# Fitting a minibinder to a NusG-like domain

A tryptophan, with a phenylalanine beside it and charged residues nearby, marks the binding site on this target, a NusG-like N-terminal domain-containing protein from Coriobacteriia. The binder is a helical minibinder of 68 residues. All structures and binding effects described here are computed, not measured.

Target sequence: MADWYVVQVRGGQENAVVAALRRMAGSGVLEECFSPRWRTQRKIRGEWQSVERLLLPGYVVAVTDAPRKLDEALRRVPGFTRLLRNERGFTPLDKDEVAWIGRHAQGADRVIPLSKAVKAGDEVVVVEGPLKDRWFQVKRIDRRRATAYVEMDFLGRKKEVPIGLMVIAKQSV

Starting binder: GKIDPSDERNFSKKGRKKNLKKFKKELKKLIKKGASMEEISKLVNEFIEKGYVTYKQAKKEVKKALKQ

The binder faces the target's Trp135 and Phe136 with its second and third helices. Every edit is to the binder, and each mutant is built from, and compared with, the best design so far.

## 1. Ile40Leu + Ile48Ala

What happens when two isoleucines on helix 2 become leucine and alanine? Predicted affinity falls, and the starting design stays. Ile40 only grazes the target's Phe136, while Ile48 rests against its Trp135. Alanine probably leaves that ring less covered, but the mutant has no reliable modelled placement, and either edit could be responsible.

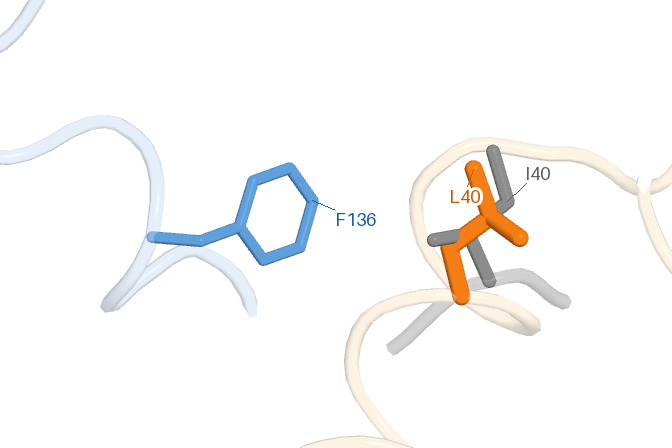
Ile40Leu is shown near the target's Phe136, with the old side chain gray, the new one orange and target residues blue. Only one of the repeated predictions is pictured each time, with dashes for its possible hydrogen bonds; the text follows the consensus of the predictions, so the two can differ.

## 2. Ser41Lys + Asn45Lys

How does helix 2 fare with a pair of lysines? This mutant underperforms in silico and is dropped. Ser41 hydrogen-bonds to the backbone of the target's Asp133, and Asn45 to its Trp135 and the backbone of its Lys132. Long, charged side chains may fit poorly at such close range, though their positions cannot be predicted with confidence.

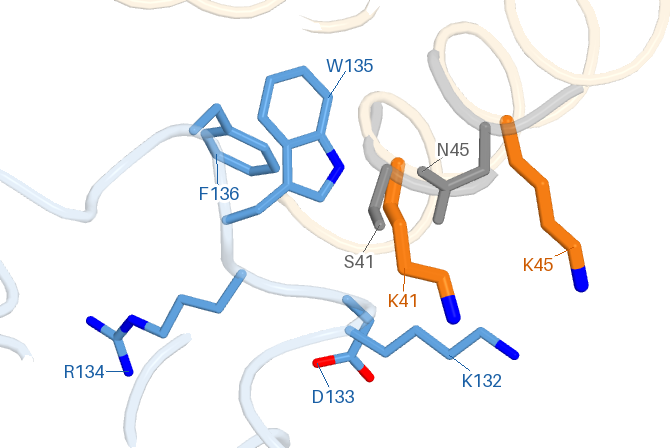
Ser41Lys + Asn45Lys is shown with target residues Lys132 through Phe136.

## 3. Met37Glu + Val62Leu

What comes of a glutamate on helix 2 and a leucine on helix 3? The mutant is predicted to bind more weakly, so neither edit is kept. Met37 touches the target's Asp96 and Phe136, and Val62 also meets Phe136. Glutamate might be repelled by Asp96, but with paired edits and no dependable model of the complex, that is a guess.

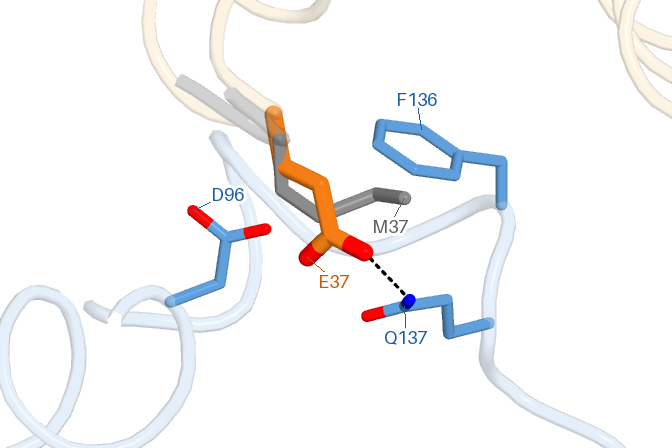
Met37Glu is shown with the target's Asp96, Phe136 and Gln137.

## 4. Ile48Val

Does shortening Ile48 by one carbon matter? The edit is expected to reduce affinity, and isoleucine stays. The mutant's docking is uncertain, but Ile48 lies against the target's Trp135. Together with the earlier alanine mutant, this suggests that the position needs enough nonpolar length to reach the ring.

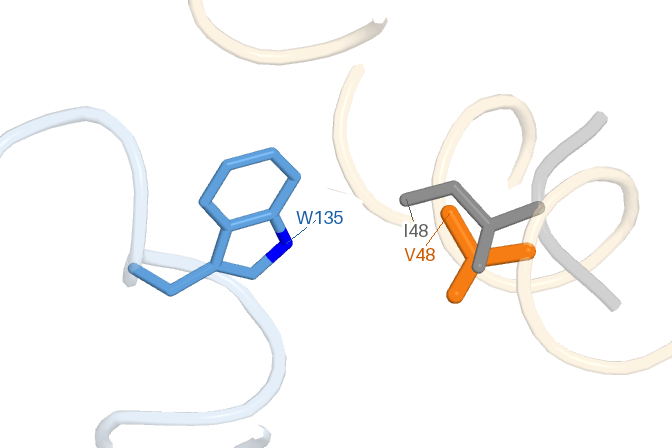
Ile48Val is shown beside the target's Trp135.

## 5. Val44Ser + Val62Ile

What if one valine becomes serine and another isoleucine? Predicted affinity rises, and both edits enter the best design so far. On helix 2, Ser44 keeps little of valine's contact with the target's Trp135. On helix 3, Ile62 reaches both Trp135 and Phe136, where valine meets only Phe136.

Elsewhere, the binder's Ile40 settles against Phe136, and its Glu49 and Lys59 form salt bridges with the target's Lys132 and Glu123, respectively. The binder's Met37 loses its backbone hydrogen bond to the target's Asp96, and its Ser41 leaves Phe136. Fuller packing around the rings may explain the predicted gain, but neither edit can be credited alone.

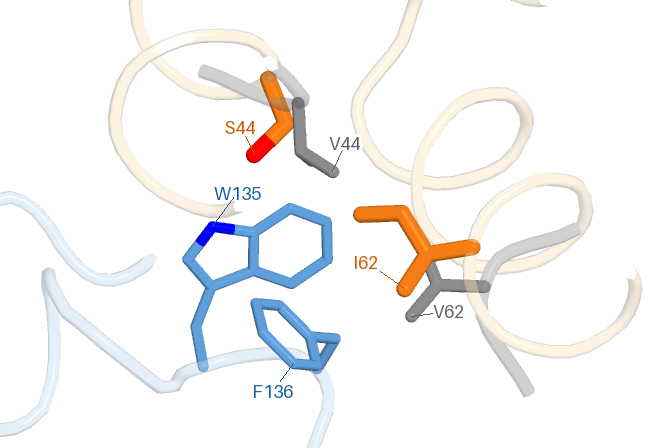
Val44Ser + Val62Ile is shown with the target's Trp135 and Phe136.

## 6. Met37Asn

How does a short amide compare with methionine early in helix 2? It outperforms methionine in silico and is carried forward. Met37 leans on the target's Asp96 and Phe136, whereas Asn37 keeps the Phe136 contact and hydrogen-bonds to the target's Gln137. The binder's Ser41 also gains a hydrogen bond to the target backbone at Arg134, and its Asn45 now presses against the target's Lys132. A shorter side chain may let the helix seat more closely.

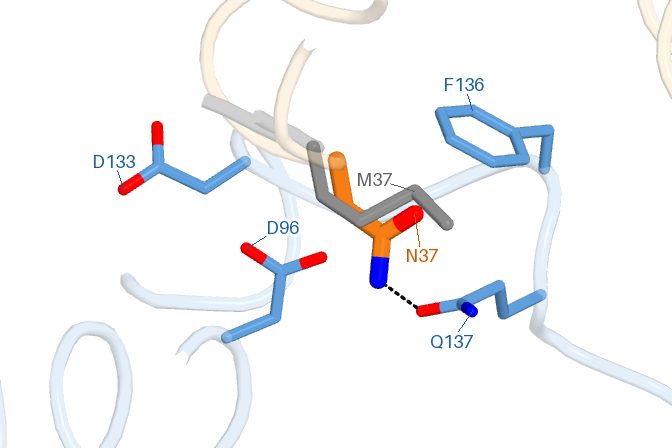
Met37Asn is shown with the target's Asp96, Asp133, Phe136 and Gln137.

## 7. Tyr55Arg

What does arginine do in place of the tyrosine on helix 3? It brings a large predicted loss, so tyrosine remains. Tyr55 spreads across the target's Glu123, Val125 and Trp135, while arginine keeps only Val125. The binder's Lys59 picks up contacts, but its Glu38, Asn45 and Leu66 lose packing. A broad ring seems to fill this spot better than a flexible cation, even with a glutamate nearby.

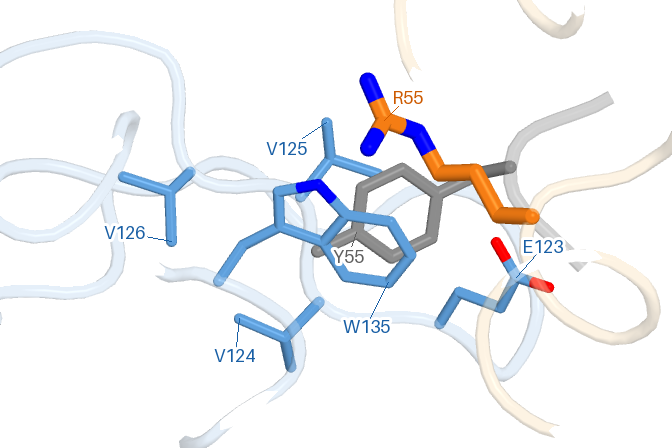
Tyr55Arg is shown with target residues Glu123 through Val126 and Trp135.

## 8. Ser36Arg

How does arginine fare in the loop before helix 2? The mutant is predicted to bind more weakly and is set aside. Ser36 scarcely reaches the target's Asp96, and arginine lies against it without forming a salt bridge. The contacts do not explain the result.

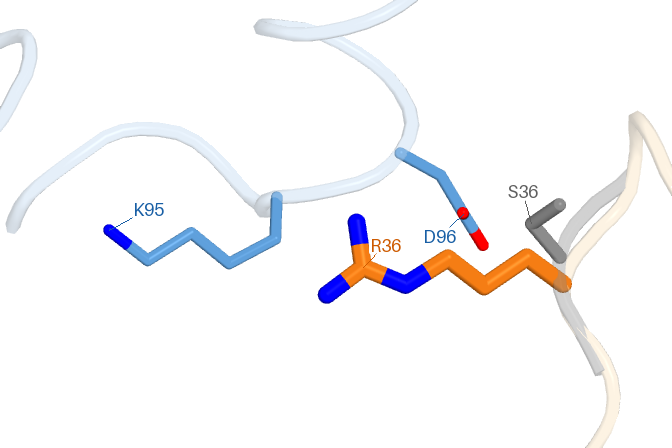
Ser36Arg is shown with the target's Lys95 and Asp96.

## 9. Asn45Trp

What follows when Asn45 on helix 2 becomes tryptophan? Predicted affinity rises sharply, making this the best design so far. Like asparagine, Trp45 touches the target's Lys132 and hydrogen-bonds to its backbone. It trades the hydrogen bond to the target's Trp135 for packing against that ring and the target's Val125.

The binder's Ser44 also closes on Trp135, while its Asn37 loses the bond to the target's Gln137. Tryptophan probably suits this position because it adds a wide nonpolar face while still offering a hydrogen-bond donor.

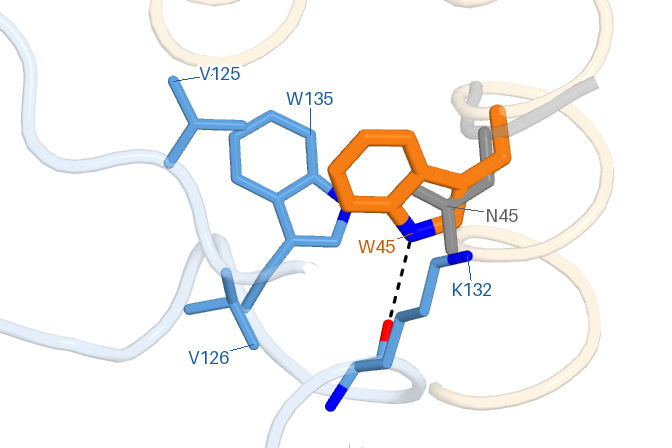
Asn45Trp is shown with the target's Val125, Val126, Lys132 and Trp135.

## 10. Ser41Ile

What is the effect of a branched, nonpolar residue at position 41? The mutant underperforms badly in silico and is discarded. Ser41 hydrogen-bonds to the target backbone at Asp133 and Arg134. Isoleucine's side chain cannot do so and may crowd that backbone, although no trustworthy bound arrangement emerges to show it.

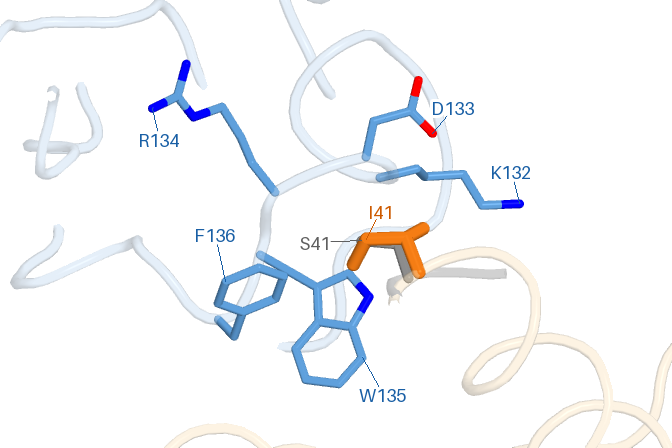
Ser41Ile is shown with target residues Lys132 through Phe136.

## 11. Ser41Ala + Gln57Glu

What about alanine there, together with a glutamate on helix 3? Predicted affinity is about unchanged, and the edits are not adopted. Ala41 still touches the target's Asp133 but lacks serine's hydrogen bonds. Position 57 makes no lasting target contact in either form, and the binder's Lys63 no longer sits near the target's like-charged Lys139. Unless opposing effects cancel, small size appears to matter more at position 41 than hydrogen bonding.

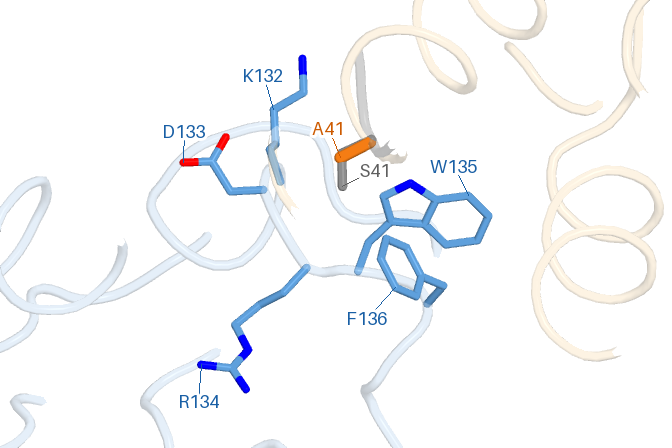
Ser41Ala is shown with target residues Lys132 through Phe136.

## 12. Asn37Val

Does swapping the amide at position 37 for valine make a difference? The two perform about equally in silico, so asparagine stays. Asn37 at this stage touches the target's Asp96 and Phe136, while valine meets its Arg134, Phe136 and Gln137. The binder's Trp45 loses contact with the target's Val125. Position 37 seems to accept a compact, uncharged residue, polar or not.

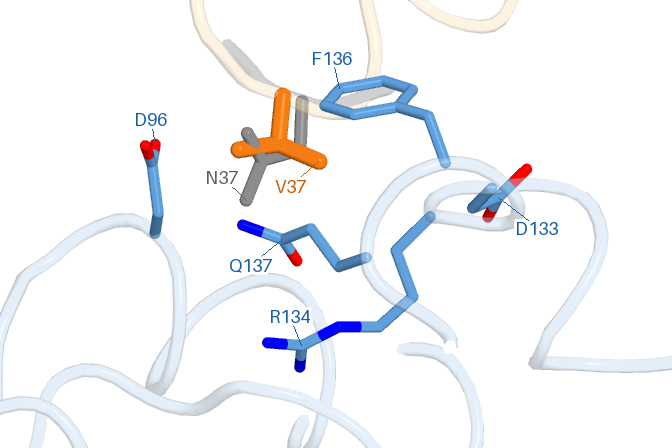
Asn37Val is shown with the target's Asp96, Asp133, Arg134, Phe136 and Gln137.

## 13. Ser41Tyr

How does an aromatic ring fare at position 41? It is expected to reduce affinity greatly, and serine is retained. Serine nestles against the target's Asp133, where a ring probably has no room. The mutant cannot be placed reliably on the target, so crowding remains an inference.

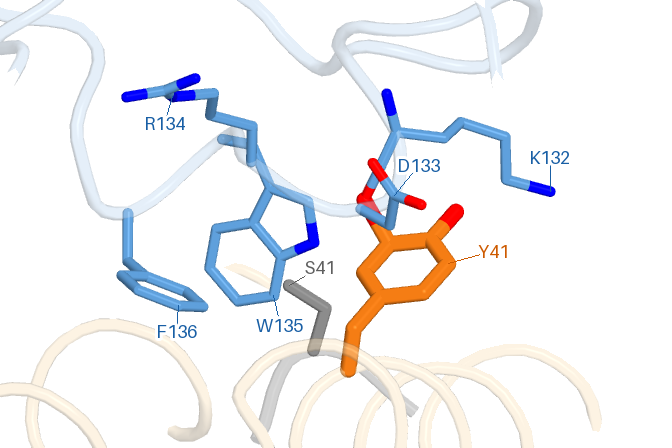
Ser41Tyr is shown with target residues Lys132 through Phe136.

## 14. Ser41Thr + Glu49Gln

What do two conservative edits on helix 2 do together? The mutant is predicted to bind far more weakly, and neither edit is kept. Thr41 holds the hydrogen bond to the target backbone at Asp133 but not at Arg134, and Gln49 gives up the salt bridge to the target's Lys132.

The binder's Ser44 loses a hydrogen bond to the target's Trp135, while its Trp45 loses both its packing on that ring and its bond to the Lys132 backbone. The added methyl, the missing charge or both may unseat the helix.

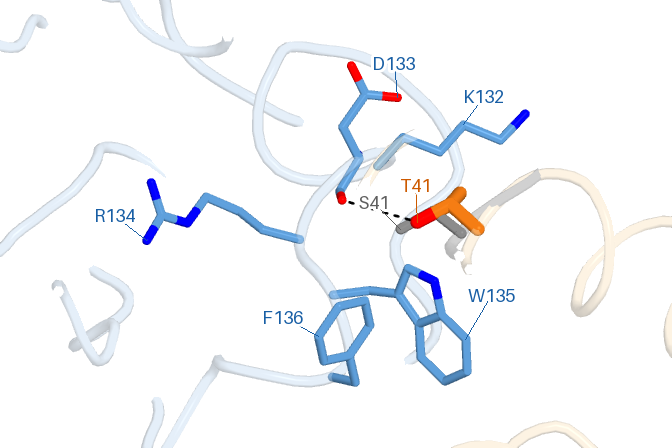
Ser41Thr is shown with target residues Lys132 through Phe136.

## 15. Ala58Leu

What if Ala58 on helix 3 grows into leucine? Predicted affinity falls steeply, and alanine stays. Both residues touch the target's Trp135. With leucine, however, the binder's Ser41 loses its bond to the target backbone at Asp133, and its Trp45 parts from the target's Val125. The extra bulk may wedge the surfaces apart.

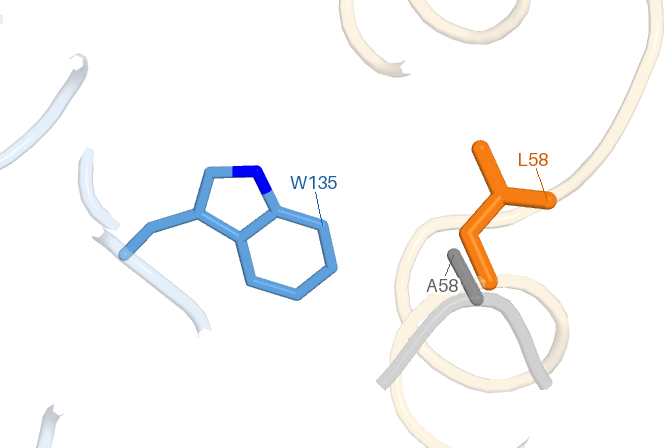
Ala58Leu is shown beside the target's Trp135.

## 16. Lys63Met

What comes of replacing Lys63 on helix 3 with methionine? Predicted binding holds roughly steady, and the edit is not carried forward. Lys63 sits near the target's Lys139, another positive charge. Methionine removes that pairing and touches the target's Phe136. Both changes look helpful, so the contacts leave the outcome unexplained.

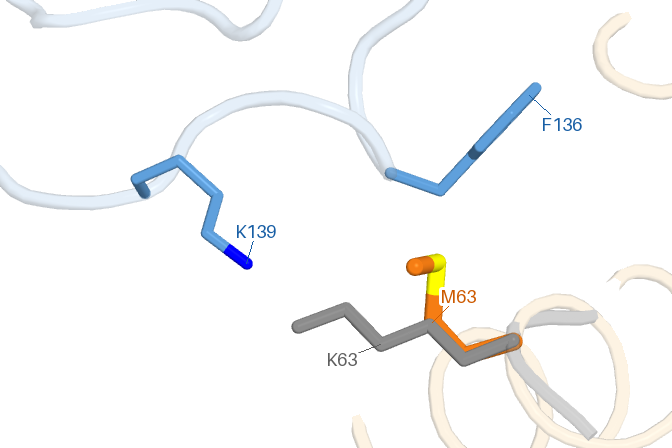
Lys63Met is shown with the target's Phe136 and Lys139.

## The resulting design

The best design overall is mutant 9, which carries Met37Asn + Val44Ser + Asn45Trp + Val62Ile. It is predicted to bind far more tightly than the starting design, and its interface is modelled with confidence.

Final binder: GKIDPSDERNFSKKGRKKNLKKFKKELKKLIKKGASNEEISKLSWEFIEKGYVTYKQAKKEIKKALKQ

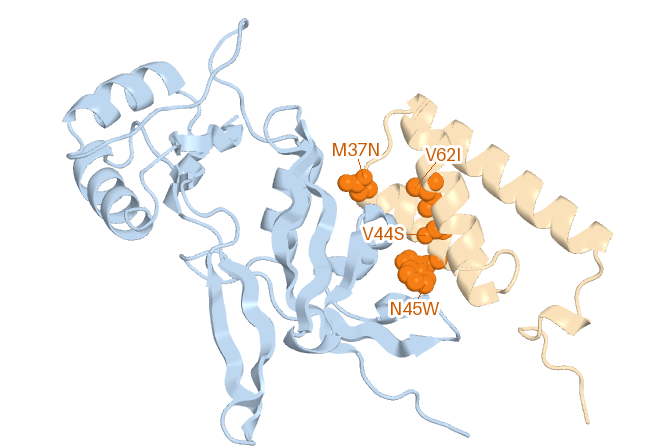
The final complex is shown with the target pale blue, the binder pale orange and the side chains that differ from the start as orange spheres.

## What this target wants from a binder

The predictions favor a close, largely nonpolar fit around the target's Trp135 and Phe136. On the binder, that means tryptophan at 45, tyrosine at 55 and the full length of isoleucine at 48. Isoleucine at 62 and serine at 44 are favored as a pair. At the rim, the binder's Glu38 and Glu49 form modelled salt bridges with the target's Arg103 and Lys132, though neither is tested alone.

The predictions also favor small side chains where the binder appears to come closest: serine or alanine at 41, alanine at 58, and a compact, neutral residue such as asparagine or valine at 37. They argue against adding bulk at 41 or 58, shortening 48, and placing arginine at 36 or 55.